A protein surface that mixes oily and charged side chains poses a double problem: a binder must cover the nonpolar patches without stripping water from charges that it cannot pair. The site considered here, on an HNH domain-containing protein from Betaproteobacteria, was of this kind, a helical face and an adjoining loop on which acidic, basic and hydrophobic residues lay close together. The binder was a nanobody. All structures and effects on binding were computed, and none was measured.

The target sequence was: MTPEQFVKQFRWSLETFQVAREAQFRCVYCGHSFFDSVDAWTQFNVDHLRPGSAGERDERAENKVAACWTCNKLKSNFDPGEGVAEANRDDLIGIAKEFIEKARQVRNAKVVAMREASRKLI

The starting nanobody was: QVQLQESGGGLVQPGGSLRLSCAASGFTISDYFMRWYRQAPGEEREFVAFINPSSSYTNYADSVKGRFTISRDNGKNTLYLQMNSLKPEDTAVYFCVAKSPESDDSWGQGTQVTVSS

Co-folded model of the target and the binder:
């Protein structure tokens, strides 16, 4: 099946398909496949590696990665290349992965604390 | 309470060296994305250097690349900036900054570096 046949059959934009294909249809941050389930597919998103402000965001393909909504939300507006004009794409992904891992740990601790507190609600 | 305290600033001649320290208390420095910024009088804050928690990545502003080195000592809970080949344009107040996900940035009070003949 050609890329053109794939995007036509499944109603993808060619641009979005190329971003997802480069990531092997996995979240570049957590590695989960978007094809594992409906829930996994629902998580598919395109993340701007360096988010920038609206209207000044780098829209080039090298600034775009496939990421799940959970990782995108954990990354938030973190710019892994802040203050550096030119940065290696793989280095930026690695920095963002580490930020997301730390954010996940913080969020997990909060969820555990909220669960315990909810059992004591009056 | 999270606190950062810079030290090691001073007056130095062009071509000289200084090592800045940033001692952290109230948190473990190895869990944070650490930066140095600087600000000269009447100017905006300027990024200087970055190190990630695992110390696997560092980045520098073009103006200091090759002359400055960021590092940390997790055993002493301290961030460093080694500044070599100092120039008059490096004159500024230097701040260390700690970034953690889900939190506001934490800033030190700054240390003055003056490079003059």

Residues were numbered sequentially along each chain, not by an antibody convention. In the starting complex, the nanobody's CDR2 lay along the target helix bearing Ile95 and Glu98, while CDR1 and CDR3 reached the target's Phe99, Lys102 and Arg107. The binder's Arg35, Tyr37 and Phe47 met the target loop from Glu82 to Val84. Each design was made from, and compared with, the best one so far, termed the working design.

Introducing Ser54Tyr + Tyr57Gly + Pro101Trp into the binder greatly decreased its predicted affinity, and no reliable complex emerged. In CDR2, Ser54 had hydrogen-bonded to the target's Glu98, and Tyr57 had covered the target's Asp91, Gly94 and Ile95. Pro101 in CDR3 had rested against the target's Phe99, Lys102 and Ala103. Removing one ring while forcing in two others probably spoiled the fit, although no single edit could be blamed.

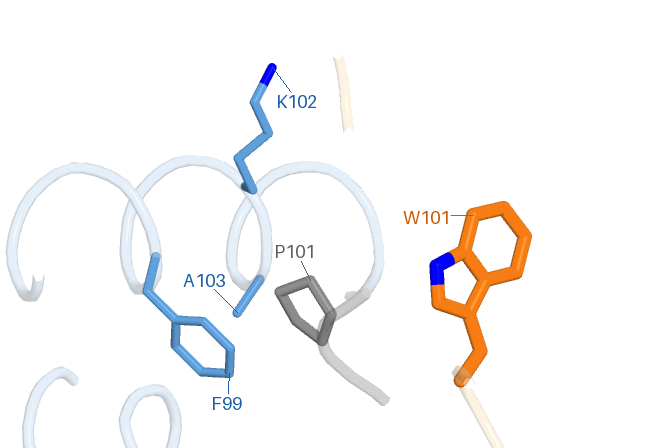
Pro101Trp laid onto the starting pose near target Phe99, Lys102 and Ala103, with the old side chain gray, the new one orange and target residues blue, as in all close-ups. Each close-up shows one of several predicted models, with close polar atoms joined by dashes; the text goes by what most predictions agree on, which may be fewer bonds.

The next design carried Asp31Leu, which was predicted to worsen binding severely. Asp31 in CDR1 had formed a salt bridge with the target's Lys102. Leucine is similar in size but cannot pair with a charge, and the variant had no dependable binding mode. Because this edit stood alone, it suggested that the site needed an acidic partner for that lysine.

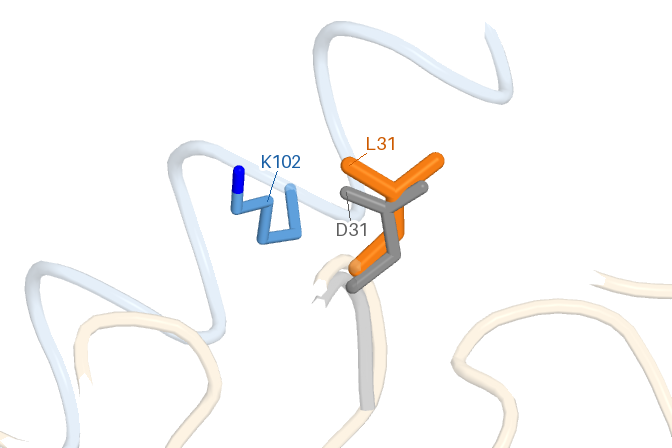
Asp31Leu beside target Lys102.

Introduced into the working design, Ser30Tyr produced no net change in computed binding. Although it neighbored Asp31 in CDR1, neither the serine nor the tyrosine made steady contact with the target. The added ring apparently found nothing to cover, and the serine was kept.

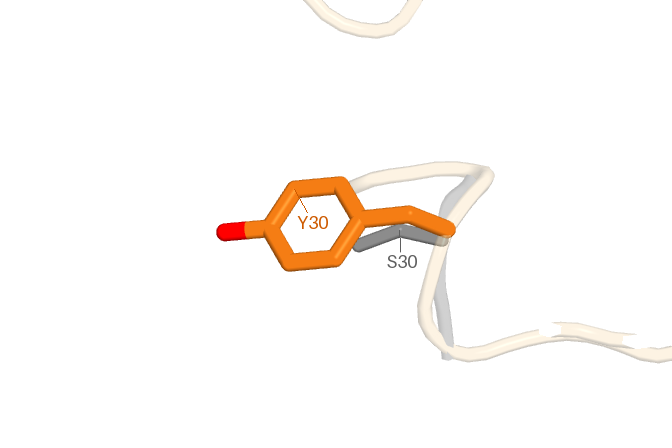
Ser30Tyr, with no target residue close enough to be drawn.

With Pro53Lys + Tyr57Val in place, the target was predicted to be held far more weakly, in no well-defined orientation. Pro53 in CDR2 had lain against the target's Glu98 and Lys102. A lysine there might have paired with the first but been repelled by the second, and it lacked proline's rigidity. Valine, meanwhile, offered the helix much less surface than Tyr57 had.

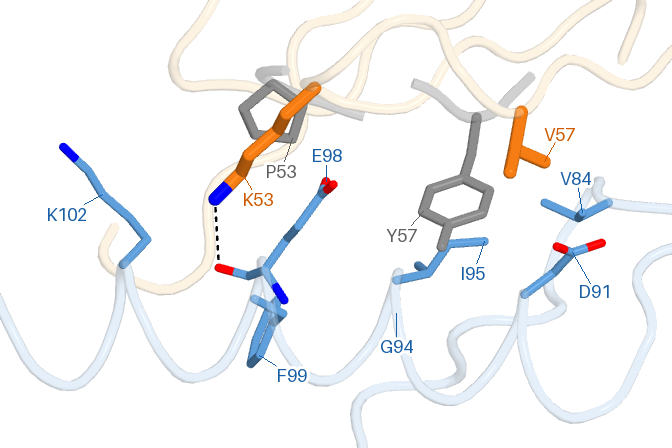
Pro53Lys + Tyr57Val, with target residues including Asp91, Ile95, Glu98 and Lys102.

According to the model, Ser54Gly + Tyr57Ile + Glu102Trp greatly impaired recognition of the target, leaving the pose unresolved. The binder's Glu102, in CDR3, had touched the target's Val106 and formed a salt bridge with its Arg107. Tryptophan removed that charge, glycine removed the hydroxyl facing the target's Glu98, and isoleucine replaced a flat ring with a branched chain. Any of these could have been responsible.

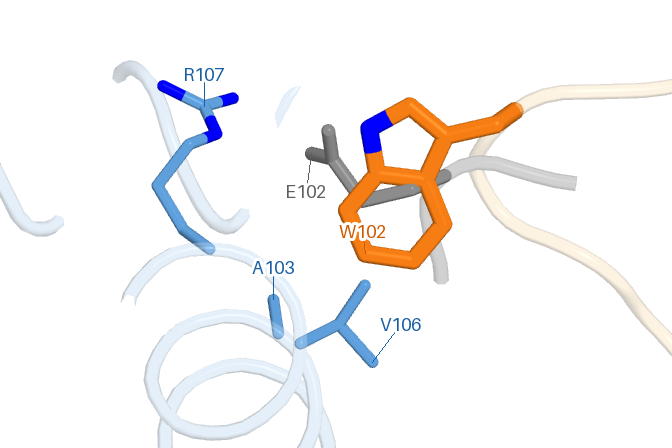
Glu102Trp laid onto the working design's pose near target Ala103, Val106 and Arg107.

Introducing Asp31Tyr + Ser56Tyr + Tyr57Leu into the binder sharply decreased its predicted affinity, with no credible complex to inspect. Ser56 in CDR2 had had no steady contact to lose, but the other edits removed the acid paired with the target's Lys102 and the ring lying over its Gly94. Given the result of Asp31Leu, losing the aspartate may have been enough.

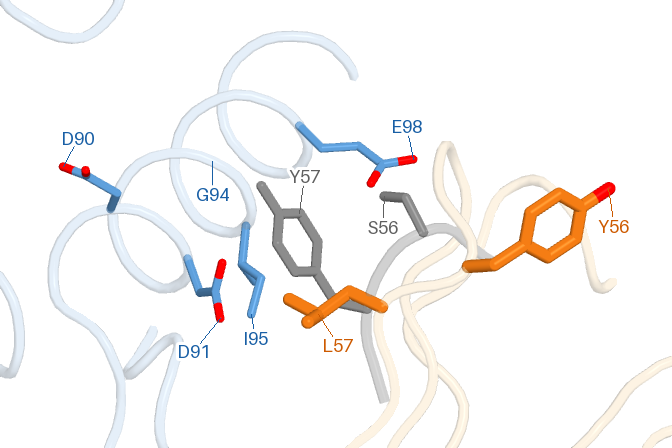
Ser56Tyr + Tyr57Leu laid onto the working design's pose near target Asp91, Gly94, Ile95 and Glu98.

The next design carried Phe33Trp + Pro53Tyr + Tyr57Phe, which was predicted to worsen binding drastically. Phe33 in CDR1 had sat among the target's Phe78, Glu98 and Phe99, with the binder's Pro53 also against Glu98. The edit at position 57 removed only a hydroxyl, so crowding by the two enlarged side chains seemed the likelier cause. The pose was too uncertain to confirm this.

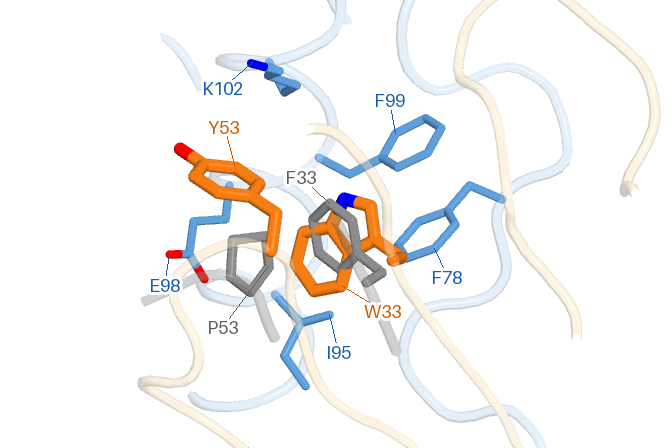
Phe33Trp + Pro53Tyr, with target Phe78, Ile95, Glu98, Phe99 and Lys102.

Introduced into the working design, Phe33Gly + Ser54Phe + Tyr57Leu produced a large loss in computed binding and no convincing docking arrangement. Glycine took away the ring that had met the target's Phe78 and Phe99, and leucine replaced the one on the helix. Phenylalanine at position 54 offered the target's Glu98 a nonpolar face in place of a hydroxyl, presumably a poor exchange beside a carboxylate.

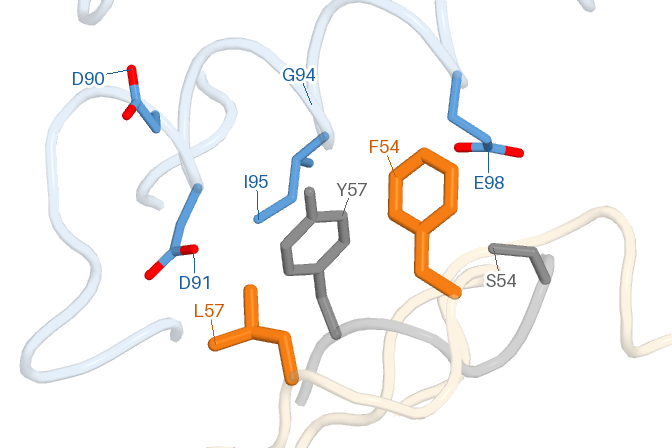
Ser54Phe + Tyr57Leu, with target residues including Asp91, Gly94, Ile95 and Glu98.

With Ser30Lys + Asn52Thr in place, the target was predicted to be held more tightly, and this became the working design. Asn52 in CDR2 had touched and hydrogen-bonded to the target's Glu98. Threonine preserved both interactions and also reached the target's Ile95, as suits a side chain bearing a hydroxyl and a methyl group. Elsewhere, the binder's Glu102 gained packing against the target's Arg107, while its Arg35 and Lys99 lost packing against the target's Glu82 and Phe99, respectively. Lys30 made no steady contact, so threonine was the more plausible source of the gain, though it was not tested alone.

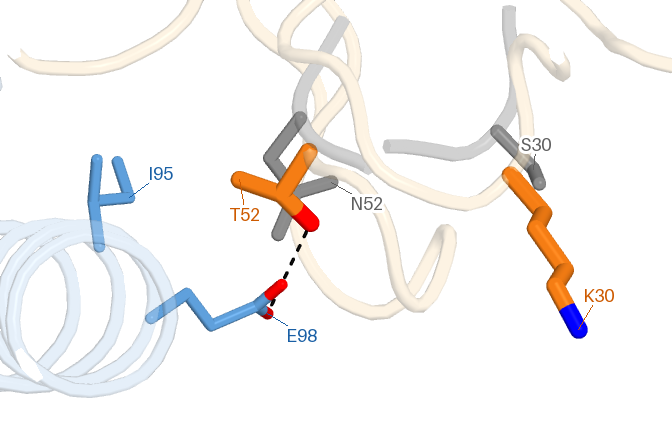
Ser30Lys + Asn52Thr, with target Ile95 and Glu98.

According to the model, Phe33Arg + Thr52Pro severely impaired recognition of the target, and the binder found no settled position. Arginine brought a charge into the largely aromatic surroundings of Phe33. Proline could not donate the hydrogen bond that Thr52 had made to the target's Glu98, and may also have distorted CDR2.

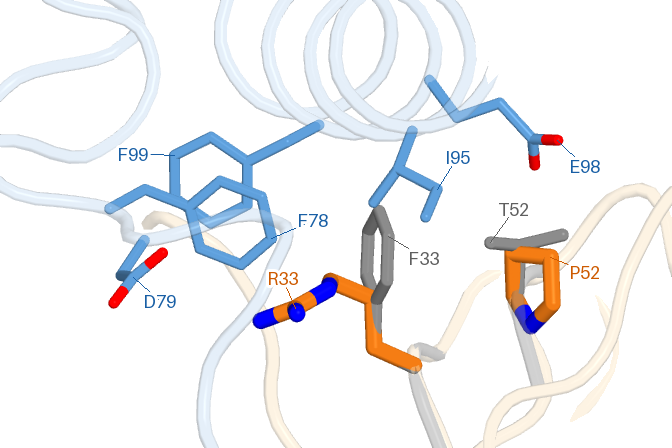
Phe33Arg + Thr52Pro laid onto the working design's pose near target Phe78, Ile95, Glu98 and Phe99.

Introducing Ile29Phe + Tyr57Phe + Asp105Asn into the binder increased its predicted affinity, and all three edits were carried forward. Phe57 covered the target's Asp91, Gly94 and Ile95 just as tyrosine had, indicating that the hydroxyl was dispensable. Glycine has no side chain, so Gly94 leaves a shallow patch on the helix that a flat ring can suit. Positions 29 in CDR1 and 105 in CDR3 made no steady target contact before or after. The binder also lost packing of Lys99 against the target's Phe78 and of Glu102 against its Arg107, so the contacts did not explain the gain.

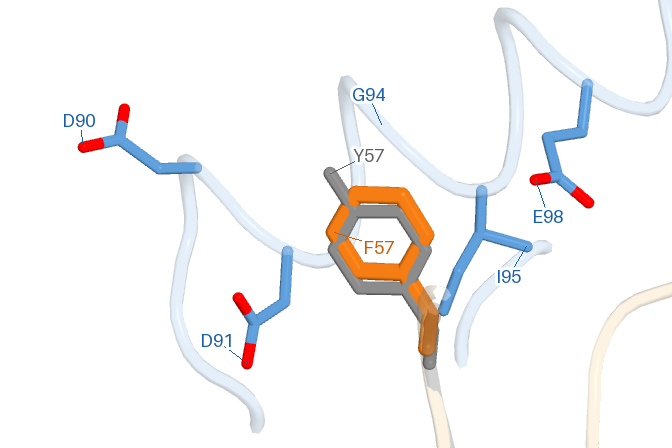
Tyr57Phe, with target Asp90, Asp91, Gly94, Ile95 and Glu98.

The next design carried Thr52Val + Phe57Tyr, which was predicted to leave binding essentially unchanged and was not retained. Valine, close to threonine in shape, still lay against the target's Ile95 and Glu98 but could not form the hydrogen bond. Tyrosine covered the same residues as phenylalanine, and the salt bridge from the binder's Glu102 to the target's Arg107 disappeared. That these losses were tolerated suggested that shape mattered more than the hydroxyl at position 52.

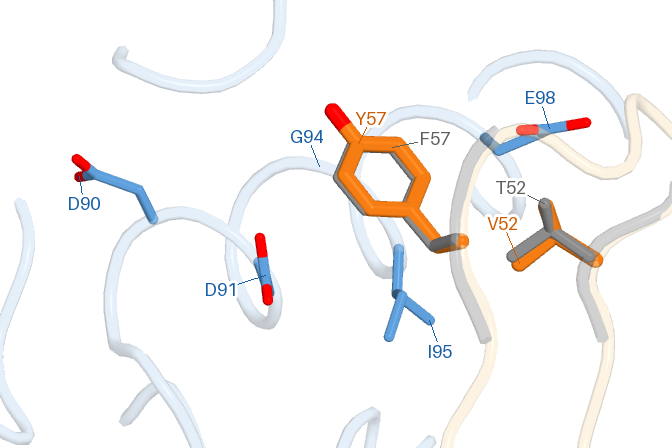
Thr52Val + Phe57Tyr, with target residues including Asp91, Gly94, Ile95 and Glu98.

Introduced into the working design, Arg35Lys + Phe57Val + Glu102Val produced a steep loss in computed binding, without a trustworthy pose. Arg35 in CDR1 had formed a salt bridge with the target's Glu82, and lysine kept its charge but not its reach or forked hydrogen-bonding group. The valines removed the ring over the target's Gly94 and the acid facing its Arg107. With the loop and both ends of the helical patch disturbed together, the causes could not be separated.

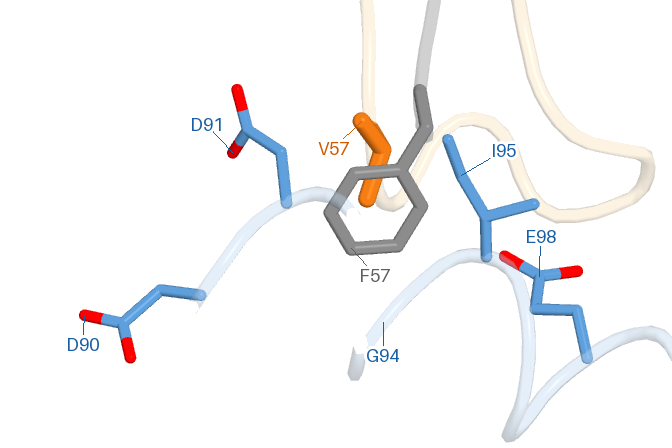
Phe57Val, with target Asp90, Asp91, Gly94, Ile95 and Glu98.

With Ser54Lys in place, the target was predicted to be held more weakly. Lysine kept the backbone hydrogen bond to the target's Glu98, packed against that residue and gained a salt bridge to the target's Glu101. It gave up, however, the serine's side-chain hydrogen bond to Glu98. An ion pair on a long, flexible side chain apparently did not repay the loss of a short, well-placed hydroxyl.

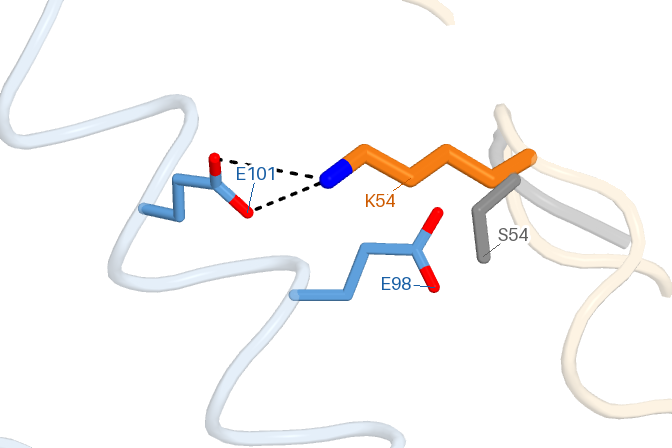
Ser54Lys, with target Glu98 and Glu101.

According to the model, Phe33His + Asn59Leu impaired recognition of the target. Histidine met the same target residues as Phe33 had, namely Phe78, Glu98 and Phe99, but with a smaller, more polar ring. Asn59 in CDR2 had touched the target's Val84, and leucine extended this contact to Ile95. The salt bridge from the binder's Glu102 to the target's Arg107 was lost. Poorer burial of the target's aromatic residues may have outweighed the added contact, though neither edit was isolated.

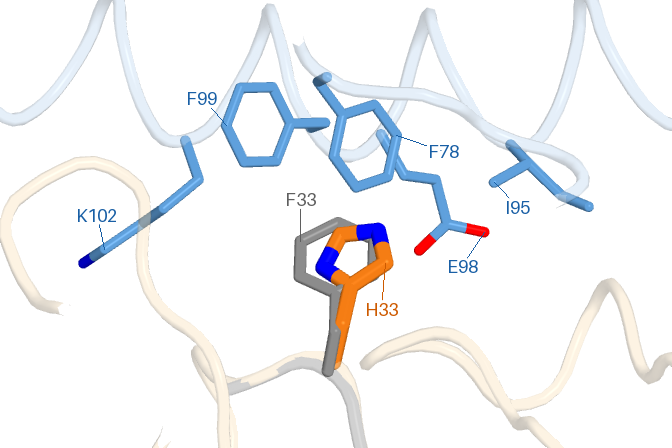
Phe33His, with target Phe78, Ile95, Glu98, Phe99 and Lys102.

Introducing Asn59Ile into the binder increased its predicted affinity, and the edit was adopted. Where asparagine had touched only the target's Val84, isoleucine bridged Val84 in the loop and Ile95 in the helix. Replacing a polar amide between these aliphatic side chains probably improved hydrophobic packing. Leucine had reached the same residues, which pointed toward Phe33His as the earlier liability, although the two isomers need not fit equally well.

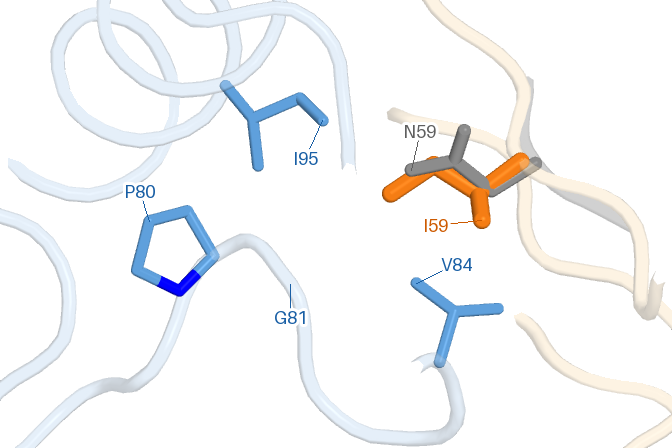
Asn59Ile, with target Pro80, Gly81, Val84 and Ile95.

This design, carrying Ile29Phe + Ser30Lys + Asn52Thr + Tyr57Phe + Asn59Ile + Asp105Asn, was the best overall. It had a confidently modelled interface and was predicted to bind far better than the starting nanobody.

Its sequence was: QVQLQESGGGLVQPGGSLRLSCAASGFTFKDYFMRWYRQAPGEEREFVAFITPSSSFTIYADSVKGRFTISRDNGKNTLYLQMNSLKPEDTAVYFCVAKSPESDNSWGQGTQVTVSS

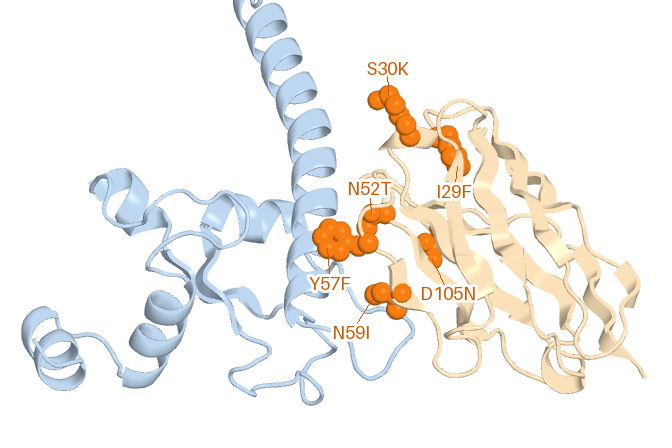
The final complex, with the target pale blue, the binder pale orange and side chains that differ from the start shown as orange spheres.

Taken together, the predictions favored close nonpolar cover of the target's Val84 and Ile95, supplied by the binder's Phe47, Phe50 and Ile59 and a compact, branched residue at position 52. They favored an aromatic ring at binder position 57 over the target's Gly94, and phenylalanine at position 33 against its Phe99, although the alternatives at both positions were always tried with other edits. The small prolines at binder positions 53 and 101 remained against the helix. Among polar contacts, single edits supported Asp31 opposite the target's Lys102 and Ser54 opposite its Glu98. The binder's Arg35 and Glu102 paired with the target's Glu82 and Arg107, but their individual worth was not established. Nor was that of the binder's Lys30, which ended near the like charge of the target's Lys102.

The predictions disfavored removing the acid at position 31, replacing Ser54 with a long basic side chain, and combinations that stripped out the interface rings or put bulky residues in place of small ones against the helix. What they favored were modest changes that extended hydrophobic contact while preserving the existing polar pairs.